# Antibody substitutions against a Clostridiales DUF4358 protein

Target, a DUF4358 domain-containing protein from a Clostridiales bacterium: MAACTQQAEIKPAQAVYDTLLEKLPFEELTLLDTAQTALLLELDEGMLGDTAAGLDASRYTPEAVIVINTKNQADLDAITQALKAYKGRLLEEYRGYRPDEMFKIEDAKVFTKGFQAVFVISKDASLAEQALKDIQK

Starting antibody Fv: VH: QVQLVQSGAELKKPGASVKLSCKASGYTFTDHAISWVKQATGQGLEWIGEIDPHLGLTYYNEKFKGRATLTADKSTSTAYMELRSLRSEDSAVYFCARENRKEGLDIWGTGTTVTVSS VL: DIQMTQSPSSLSASVGDRVTITCKASDHIFNLLAWYQQKPGQAPRLLISGASTLQTGVPSRFSGSGTGKDYTLTISSLQPEDFATYYCQQYFKLPLTFGGGTKVEIK

Folding the sequences together gives this model.
Amino acid sequence: MAACTQQAEIKPAQAVYDTLLEKLPFEELTLLDTAQTALLLELDEGMLGDTAAGLDASRYTPEAVIVINTKNQADLDAITQALKAYKGRLLEEYRGYRPDEMFKIEDAKVFTKGFQAVFVISKDASLAEQALKDIQK
Amino acid sequence: QVQLVQSGAELKKPGASVKLSCKASGYTFTDHAISWVKQATGQGLEWIGEIDPHLGLTYYNEKFKGRATLTADKSTSTAYMELRSLRSEDSAVYFCARENRKEGLDIWGTGTTVTVSS
Amino acid sequence: DIQMTQSPSSLSASVGDRVTITCKASDHIFNLLAWYQQKPGQAPRLLISGASTLQTGVPSRFSGSGTGKDYTLTISSLQPEDFATYYCQQYFKLPLTFGGGTKVEIK
Repeated sequence: MAACTQQAEIKPAQAVYDTLLEKLPFEELTLLDTAQTALLLELDEGMLGDTAAGLDASRYTPEAVIVINTKNQADLDAITQALKAYKGRLLEEYRGYRPDEMFKIEDAKVFTKGFQAVFVISKDASLAEQALKDIQK
Repeated sequence: QVQLVQSGAELKKPGASVKLSCKASGYTFTDHAISWVKQATGQGLEWIGEIDPHLGLTYYNEKFKGRATLTADKSTSTAYMELRSLRSEDSAVYFCARENRKEGLDIWGTGTTVTVSS
Repeated sequence: DIQMTQSPSSLSASVGDRVTITCKASDHIFNLLAWYQQKPGQAPRLLISGASTLQTGVPSRFSGSGTGKDYTLTISSLQPEDFATYYCQQYFKLPLTFGGGTKVEIK
């Protein structure tokens, strides 16, 4: 008999986003639509397919959750680079503004599985990583 | 219930300093930054700066940097703004306002009128 | 700094009129925009936050809309108590900046 191959399935972006908000101590994130997410990341809107993104409703913390499902590796690579560039812009901004929030940005990483990219800026990066691993199983 | 009570009107000469107070009540003082806003007679609103009383962090509008000093006293739940080297164009009503992370400036003090006589 | 351009600077209207005030940001502010009402001799009062969220106790005739750089405050049927000056304000980035204000006067 042929061996059964199981590919990791990419969950819908909103489902991953909702689960991360449940598992992590965010107060309230404001959802962005796809056009706003593209503007935030300095990307063309057409590159963002299935996307769920939220920012903290204030400017006092850079806390955020961004989940983007892409259709191919080239889009994933471009989106990963855009997320890293966004992280860099936040580091520059918050260093002079809210130094006590810098660690949240510094500890944040871009995670990928299949063609899904996830970027979480939270007060507990280890908890965020564990939550994401639990979701991705 | 949630209130910001500001100090009374001030008459000053050019070159003097003034220190205005803003006493908070009805909420946890350290949970919110306090902004200070200037309004000259018949004019719009101009943001001076903010103080985060929990962290002691301040941020100033560049127009007021070097002349304005924001402080806070956690033990009395009071924010202060000192403005130095007063000029006639500093004559204005000065408001303090509580910042809400999600809503902007949700609670305002009643304002303190500062008059700088020439 | 993000500049807020508010228009008109003043308008005259009658009770019952629909009033529209616009506010344009010089850069994207991601809906972190507030609207304030100020009557003579009083402090500003927060009406709307997050571009469109009505504050508790604010009548439903007030509404806010917009996204990106362009935002609108609408009063659907002007009432006598609505004659005041209105300010928009962005709170996306410091320094916090206000629009120049719109004085709404009785005709």

The site centers on a target loop running from A57 to Y60. In the starting model, heavy-chain E50, D52 and E99 form salt bridges to target R59, R98 or both. Heavy-chain Y59 rests against target Y97, while light-chain CDR-L1 covers a target helix bearing Q36, L39 and L40. Numbering is sequential along each chain and follows no antibody scheme.

Every structure and binding outcome here is a prediction from a modeled interface, with nothing measured.

## CDR-H2 and target R98

Heavy-chain D52, in CDR-H2, forms a salt bridge with target R98. What follows from D52->S?

Predicted affinity decreases, and the starting design remains the running best. The variant cannot be placed reliably on the target. Serine has no charge to offer arginine, so the missing salt bridge is a plausible cause in this design.

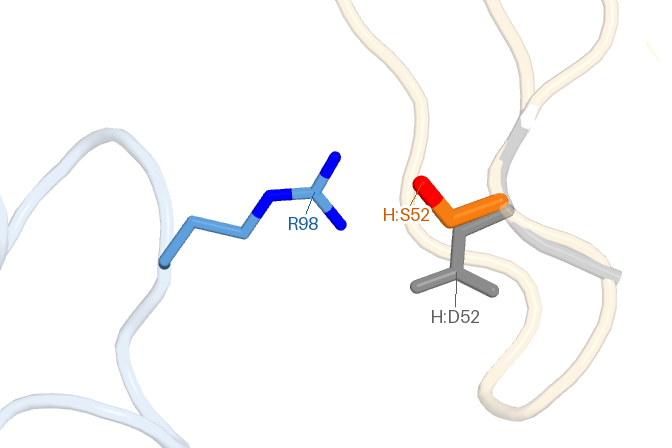
Heavy-chain D52->S is overlaid on the earlier pose beside target R98, with the old side chain gray, the new one orange and the target blue. The close-ups each come from a single predicted structure, whose polar contacts are dashed; only those that persist from model to model count as bonds in the text.

Does heavy-chain D52->V, which puts a hydrophobic group opposite target R98, fare differently?

It too is computed to be unfavorable, and no dependable pose emerges. Valine can neither pair with the charge nor hydrogen-bond through its side chain, and apparently offers nothing in exchange.

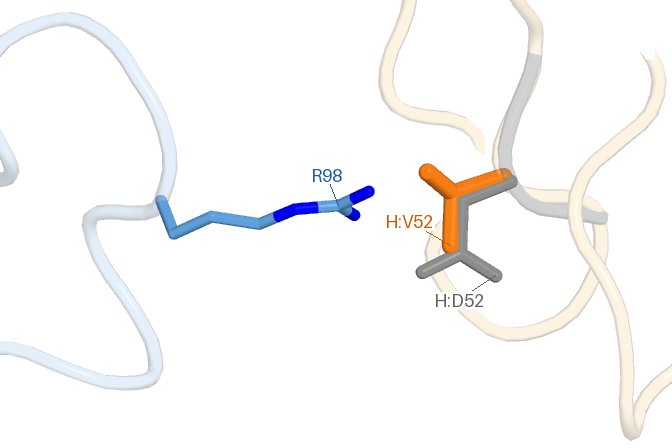
Heavy-chain D52->V is overlaid on the earlier pose near target R98.

Threonine combines valine's branching with serine's hydroxyl. Can heavy-chain D52->T stand in for the pairing with target R98?

Predicted affinity decreases again, the placement is uncertain, and D52 stays. Together, these rounds suggest that the starting pose relies on this negative charge.

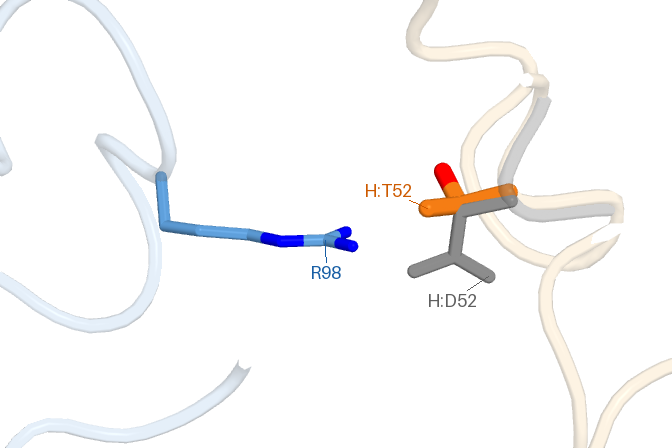
Heavy-chain D52->T appears on the earlier pose with target R98.

## CDR-L3 beside the central loop

Light-chain K93, in CDR-L3, only grazes target R59. What does K93->L do?

The substitution is computed to be unfavorable and is dropped. There is no trustworthy pose to inspect, and the faint original contact does not explain the loss. Lysine may contribute through longer-range electrostatics.

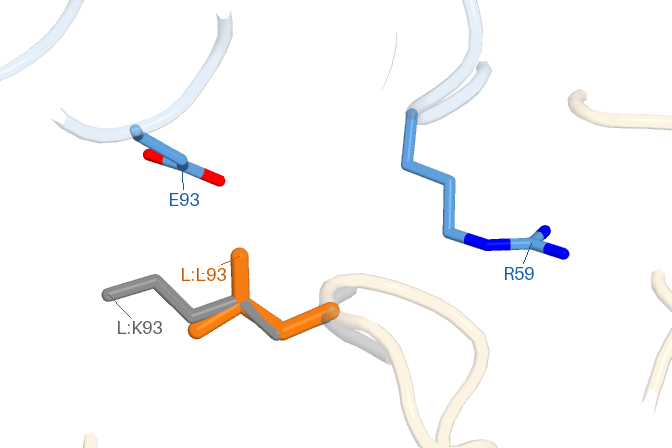
Light-chain K93->L is laid onto the earlier pose with target R59 and E93.

## Around target Y97, D100 and Y60

Heavy-chain L55, in CDR-H2, lies against target D100. How does L55->K compare?

Predicted affinity increases greatly, and this variant becomes the running best. K55 still packs against D100 and now forms a salt bridge with it. Giving that carboxylate a charged partner in place of a hydrocarbon seems to outweigh any repulsion from nearby target R98.

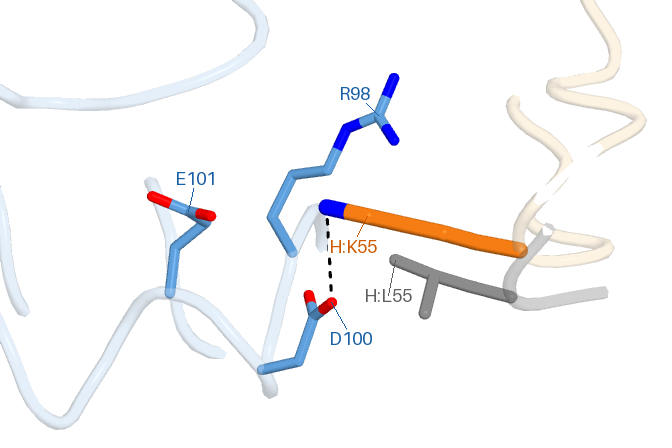
Heavy-chain L55->K is shown with target R98, D100 and E101.

Heavy-chain Y59, in CDR-H2, packs against target Y97, while light-chain Y91, in CDR-L3, brushes target R59. What happens when heavy-chain Y59->G and light-chain Y91->R come together?

Predicted affinity is essentially unchanged, so neither is kept. The pose shifts, with G59 hardly reaching target Y97 and R91 skimming target S58, R59 and Y60. Heavy-chain E50 and E99 lose their salt bridges to target R59, and heavy-chain D52 loses its bridge to target R98. In return, E50 hydrogen-bonds to and packs against target Y60, and heavy-chain L57 meets target D100. These changes may offset each other, but the effects of the two substitutions cannot be separated.

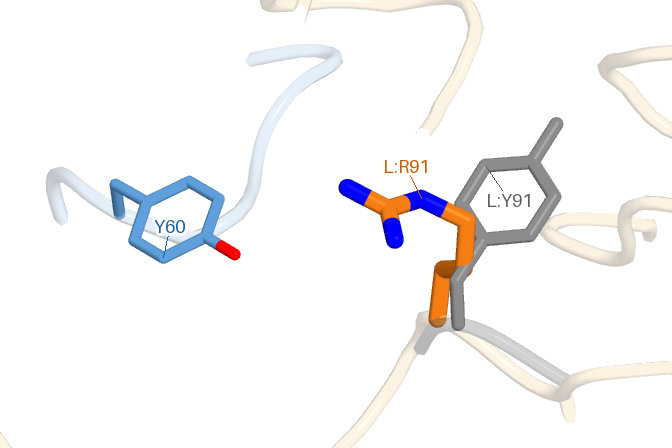
Light-chain Y91->R is shown beside target Y60.

## CDR-L1 and target L39

Light-chain H28, in CDR-L1, leans on L39 of the target helix. What is the effect of H28->Q?

Predicted affinity decreases, and histidine is retained. Q28 makes only glancing contact with L39, which suggests that a flexible amide covers the leucine less well than a flat ring.

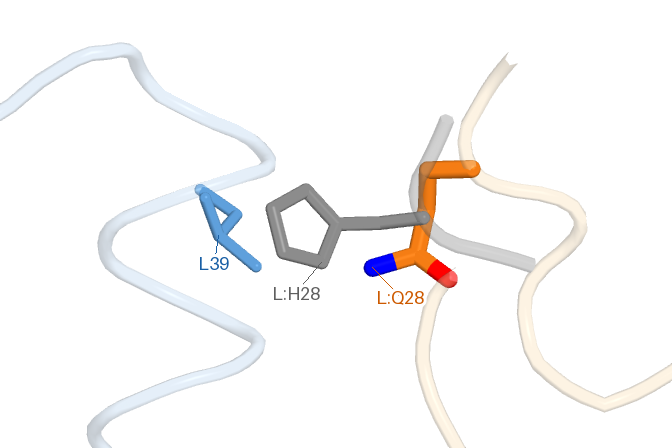
Light-chain H28->Q is shown next to target L39.

## The heavy chain at target Y97 and R59

Suppose heavy-chain Y59, the ring against target Y97, undergoes Y59->K. How does the design respond?

This is computed to be strongly unfavorable, and the running best stands. K59 finds no lasting target contact. Meanwhile heavy-chain K102 trades its salt bridge with target E28 for one with target D56, plus a hydrogen bond to the E28 backbone. Lost aromatic packing probably contributes, but glycine at position 59 is tolerated alongside light-chain Y91->R, so an unpaired positive charge may also be to blame.

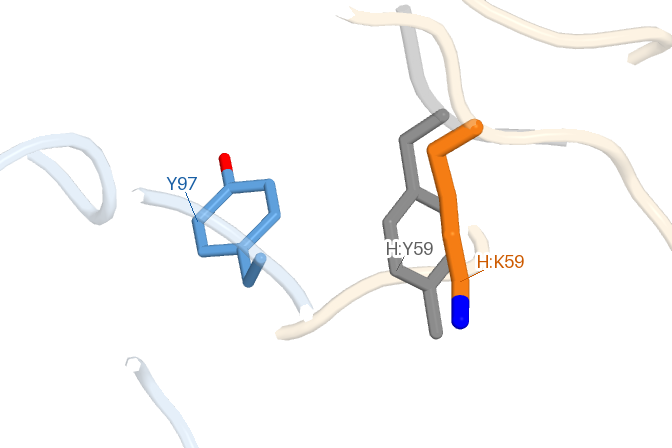
Heavy-chain Y59->K is shown with target Y97.

In CDR-H3, heavy-chain E99 forms a salt bridge with target R59 and a hydrogen bond with target Y60. What comes of E99->N?

Predicted affinity decreases sharply, so E99 stays. The model settles on no reliable pose. Asparagine is shorter and neutral, and its inability to balance the charge of R59 is a likely cause.

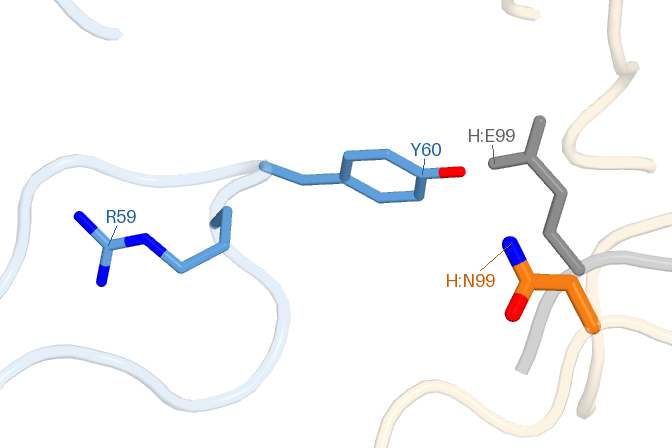
Heavy-chain E99->N is shown with target R59 and Y60.

## The target helix and CDR-H2

Light-chain F30, in CDR-L1, covers target Q36 and L40, while heavy-chain D52 still pairs with target R98. What results from heavy-chain D52->S together with light-chain F30->I?

The pair is computed to be strongly favorable, and both join heavy-chain K55 in the running best. The antibody shifts. I30 packs among target L32, L39 and L40 and makes a backbone hydrogen bond to target Q36, whereas S52 just brushes target Y60.

Elsewhere, heavy-chain E50 exchanges its salt bridge with target R59 for a hydrogen bond to target Y60. Heavy-chain L57 also settles against Y60, while heavy-chain E99 loses its hydrogen bond there. K55 switches salt-bridge partners from target D100 to E27.

Branched, aliphatic isoleucine plausibly suits the leucine patch, and the new pose seems not to need D52. Still, neither substitution can take the credit: F30->I is never tested alone, and the lone D52->S round lacks K55.

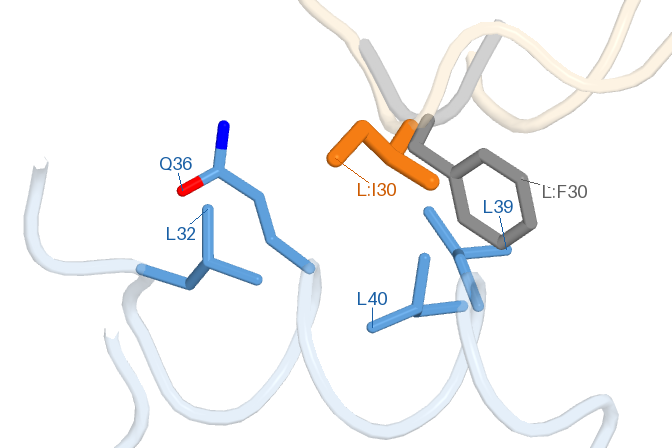
Light-chain F30->I is shown with target L32, Q36, L39 and L40, the old binder overlaid on the new pose.

## The loops around target R59

Heavy-chain H54, in CDR-H2, has no persistent target contact, and heavy-chain E99 pairs with target R59. Where do H54->K and E99->D lead together?

Predicted affinity stays about level, and neither is carried forward. D99 keeps the salt bridge, while K54 scarcely reaches target E27. Heavy-chain E50 regains its bridge to R59, and heavy-chain K55 packs against E27. Set beside the asparagine round, this suggests that charge matters more than length at position 99.

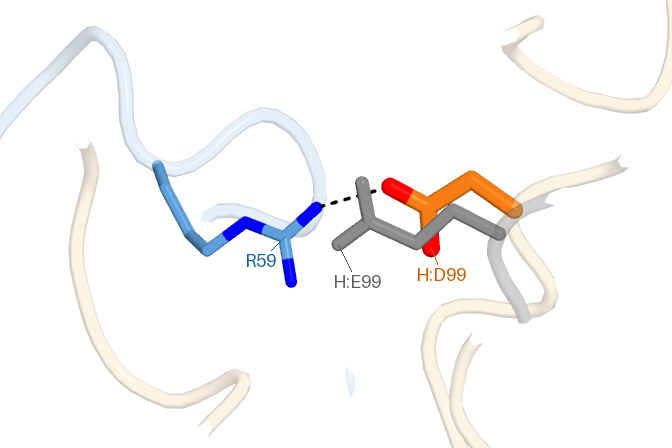
Heavy-chain E99->D is shown facing target R59.

Light-chain L96, in CDR-L3, is in marginal contact with target R59. What does the larger side chain of L96->W bring?

It brings a large decrease in predicted affinity, and leucine stays. W96 holds no steady contact with the target, and heavy-chain E99 loses its salt bridge to R59. Heavy-chain R101 moves away from R59 and loses its hydrogen bond to the target A57 backbone, gaining a salt bridge with target E28. The bulky indole probably disturbs the arrangement around R59.

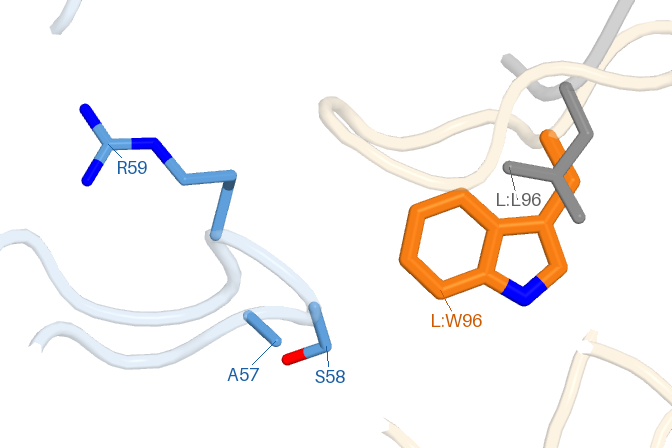
Light-chain L96->W is shown with target A57, S58 and R59.

Heavy-chain R101, in CDR-H3, lies along target A57, S58 and the like-charged R59, hydrogen-bonding to the A57 backbone. Light-chain L32, in CDR-L1, grazes target Q36. How do heavy-chain R101->S and light-chain L32->N fare together?

The combination is computed to be highly unfavorable and is discarded. No credible pose is found. Serine is probably too short to replace arginine along the loop, although the light-chain substitution may share responsibility.

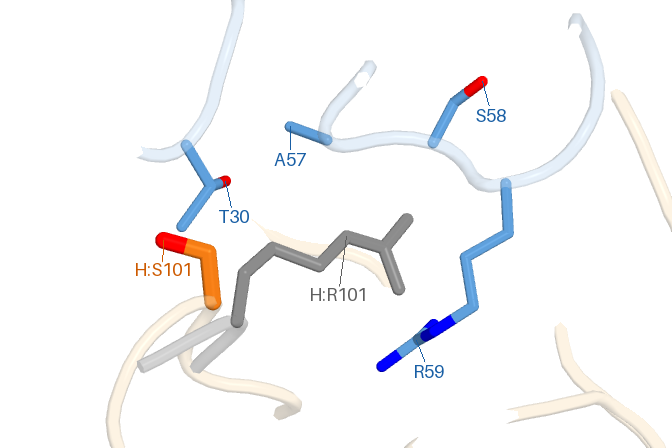
Heavy-chain R101->S is overlaid on the earlier pose with target T30, A57, S58 and R59.

Heavy-chain E99 pairs with target R59, while its CDR-H3 neighbor E103 has no stable target contact. What happens with E99->D plus E103->S?

The result is computed to be roughly neutral, leaving the running best in place. D99 again holds the salt bridge, and S103 remains without a steady partner. Light-chain F92 loses its packing against target L40 and its backbone hydrogen bond to R59, with no evident net cost. Either acid appears able to serve at position 99.

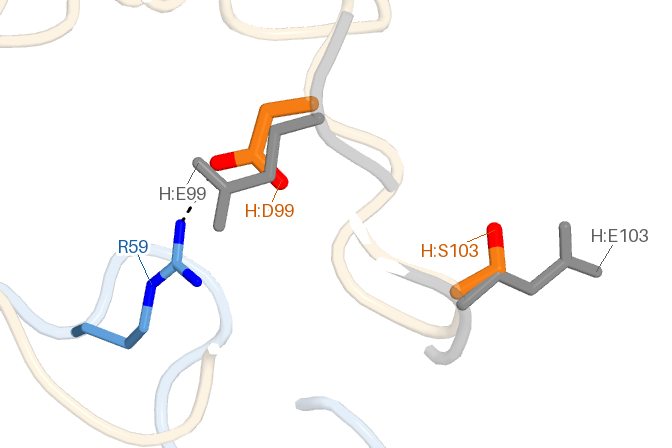
Heavy-chain E99->D and E103->S are shown with target R59.

## The whole interface

The overall best design carries heavy-chain D52->S and L55->K with light-chain F30->I. Its interface is modeled with confidence, and its predicted affinity is far above that of the start.

Its sequence is: VH: QVQLVQSGAELKKPGASVKLSCKASGYTFTDHAISWVKQATGQGLEWIGEISPHKGLTYYNEKFKGRATLTADKSTSTAYMELRSLRSEDSAVYFCARENRKEGLDIWGTGTTVTVSS VL: DIQMTQSPSSLSASVGDRVTITCKASDHIINLLAWYQQKPGQAPRLLISGASTLQTGVPSRFSGSGTGKDYTLTISSLQPEDFATYYCQQYFKLPLTFGGGTKVEIK

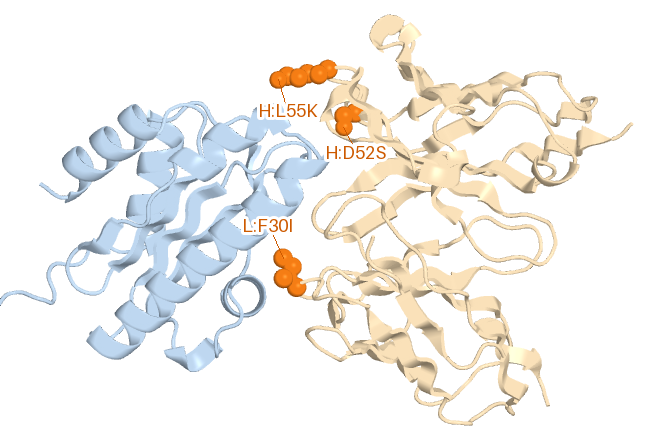
The final complex shows the target in pale blue and the binder in pale orange, with side chains that differ from the start as orange spheres.

The predictions favor a binder that surrounds target R59 and Y60. R59 takes an acid at heavy-chain 99, backbone hydrogen bonds from light-chain Y91 and F92, and packing from light-chain L94. The long heavy-chain R101 follows the same loop. Y60 takes a hydrogen bond from heavy-chain E50 and packing from heavy-chain L57 and Y59, whose ring also meets target Y97.

Around this center, the models favor lysine at heavy-chain 55, within reach of target D100 or E27, and at light-chain 93, which pairs with target E93 in the final pose. On the target's leucine patch they favor aliphatic light-chain I30, at least in company with heavy-chain S52. Histidine is preferred to glutamine at light-chain 28.

The predictions argue against neutral asparagine at heavy-chain 99, lysine at heavy-chain 59, a bulky ring at light-chain 96, and shortening heavy-chain R101 while making light-chain L32 polar. They also disfavor removing the charge at heavy-chain 52 on its own while the pose relies on target R98.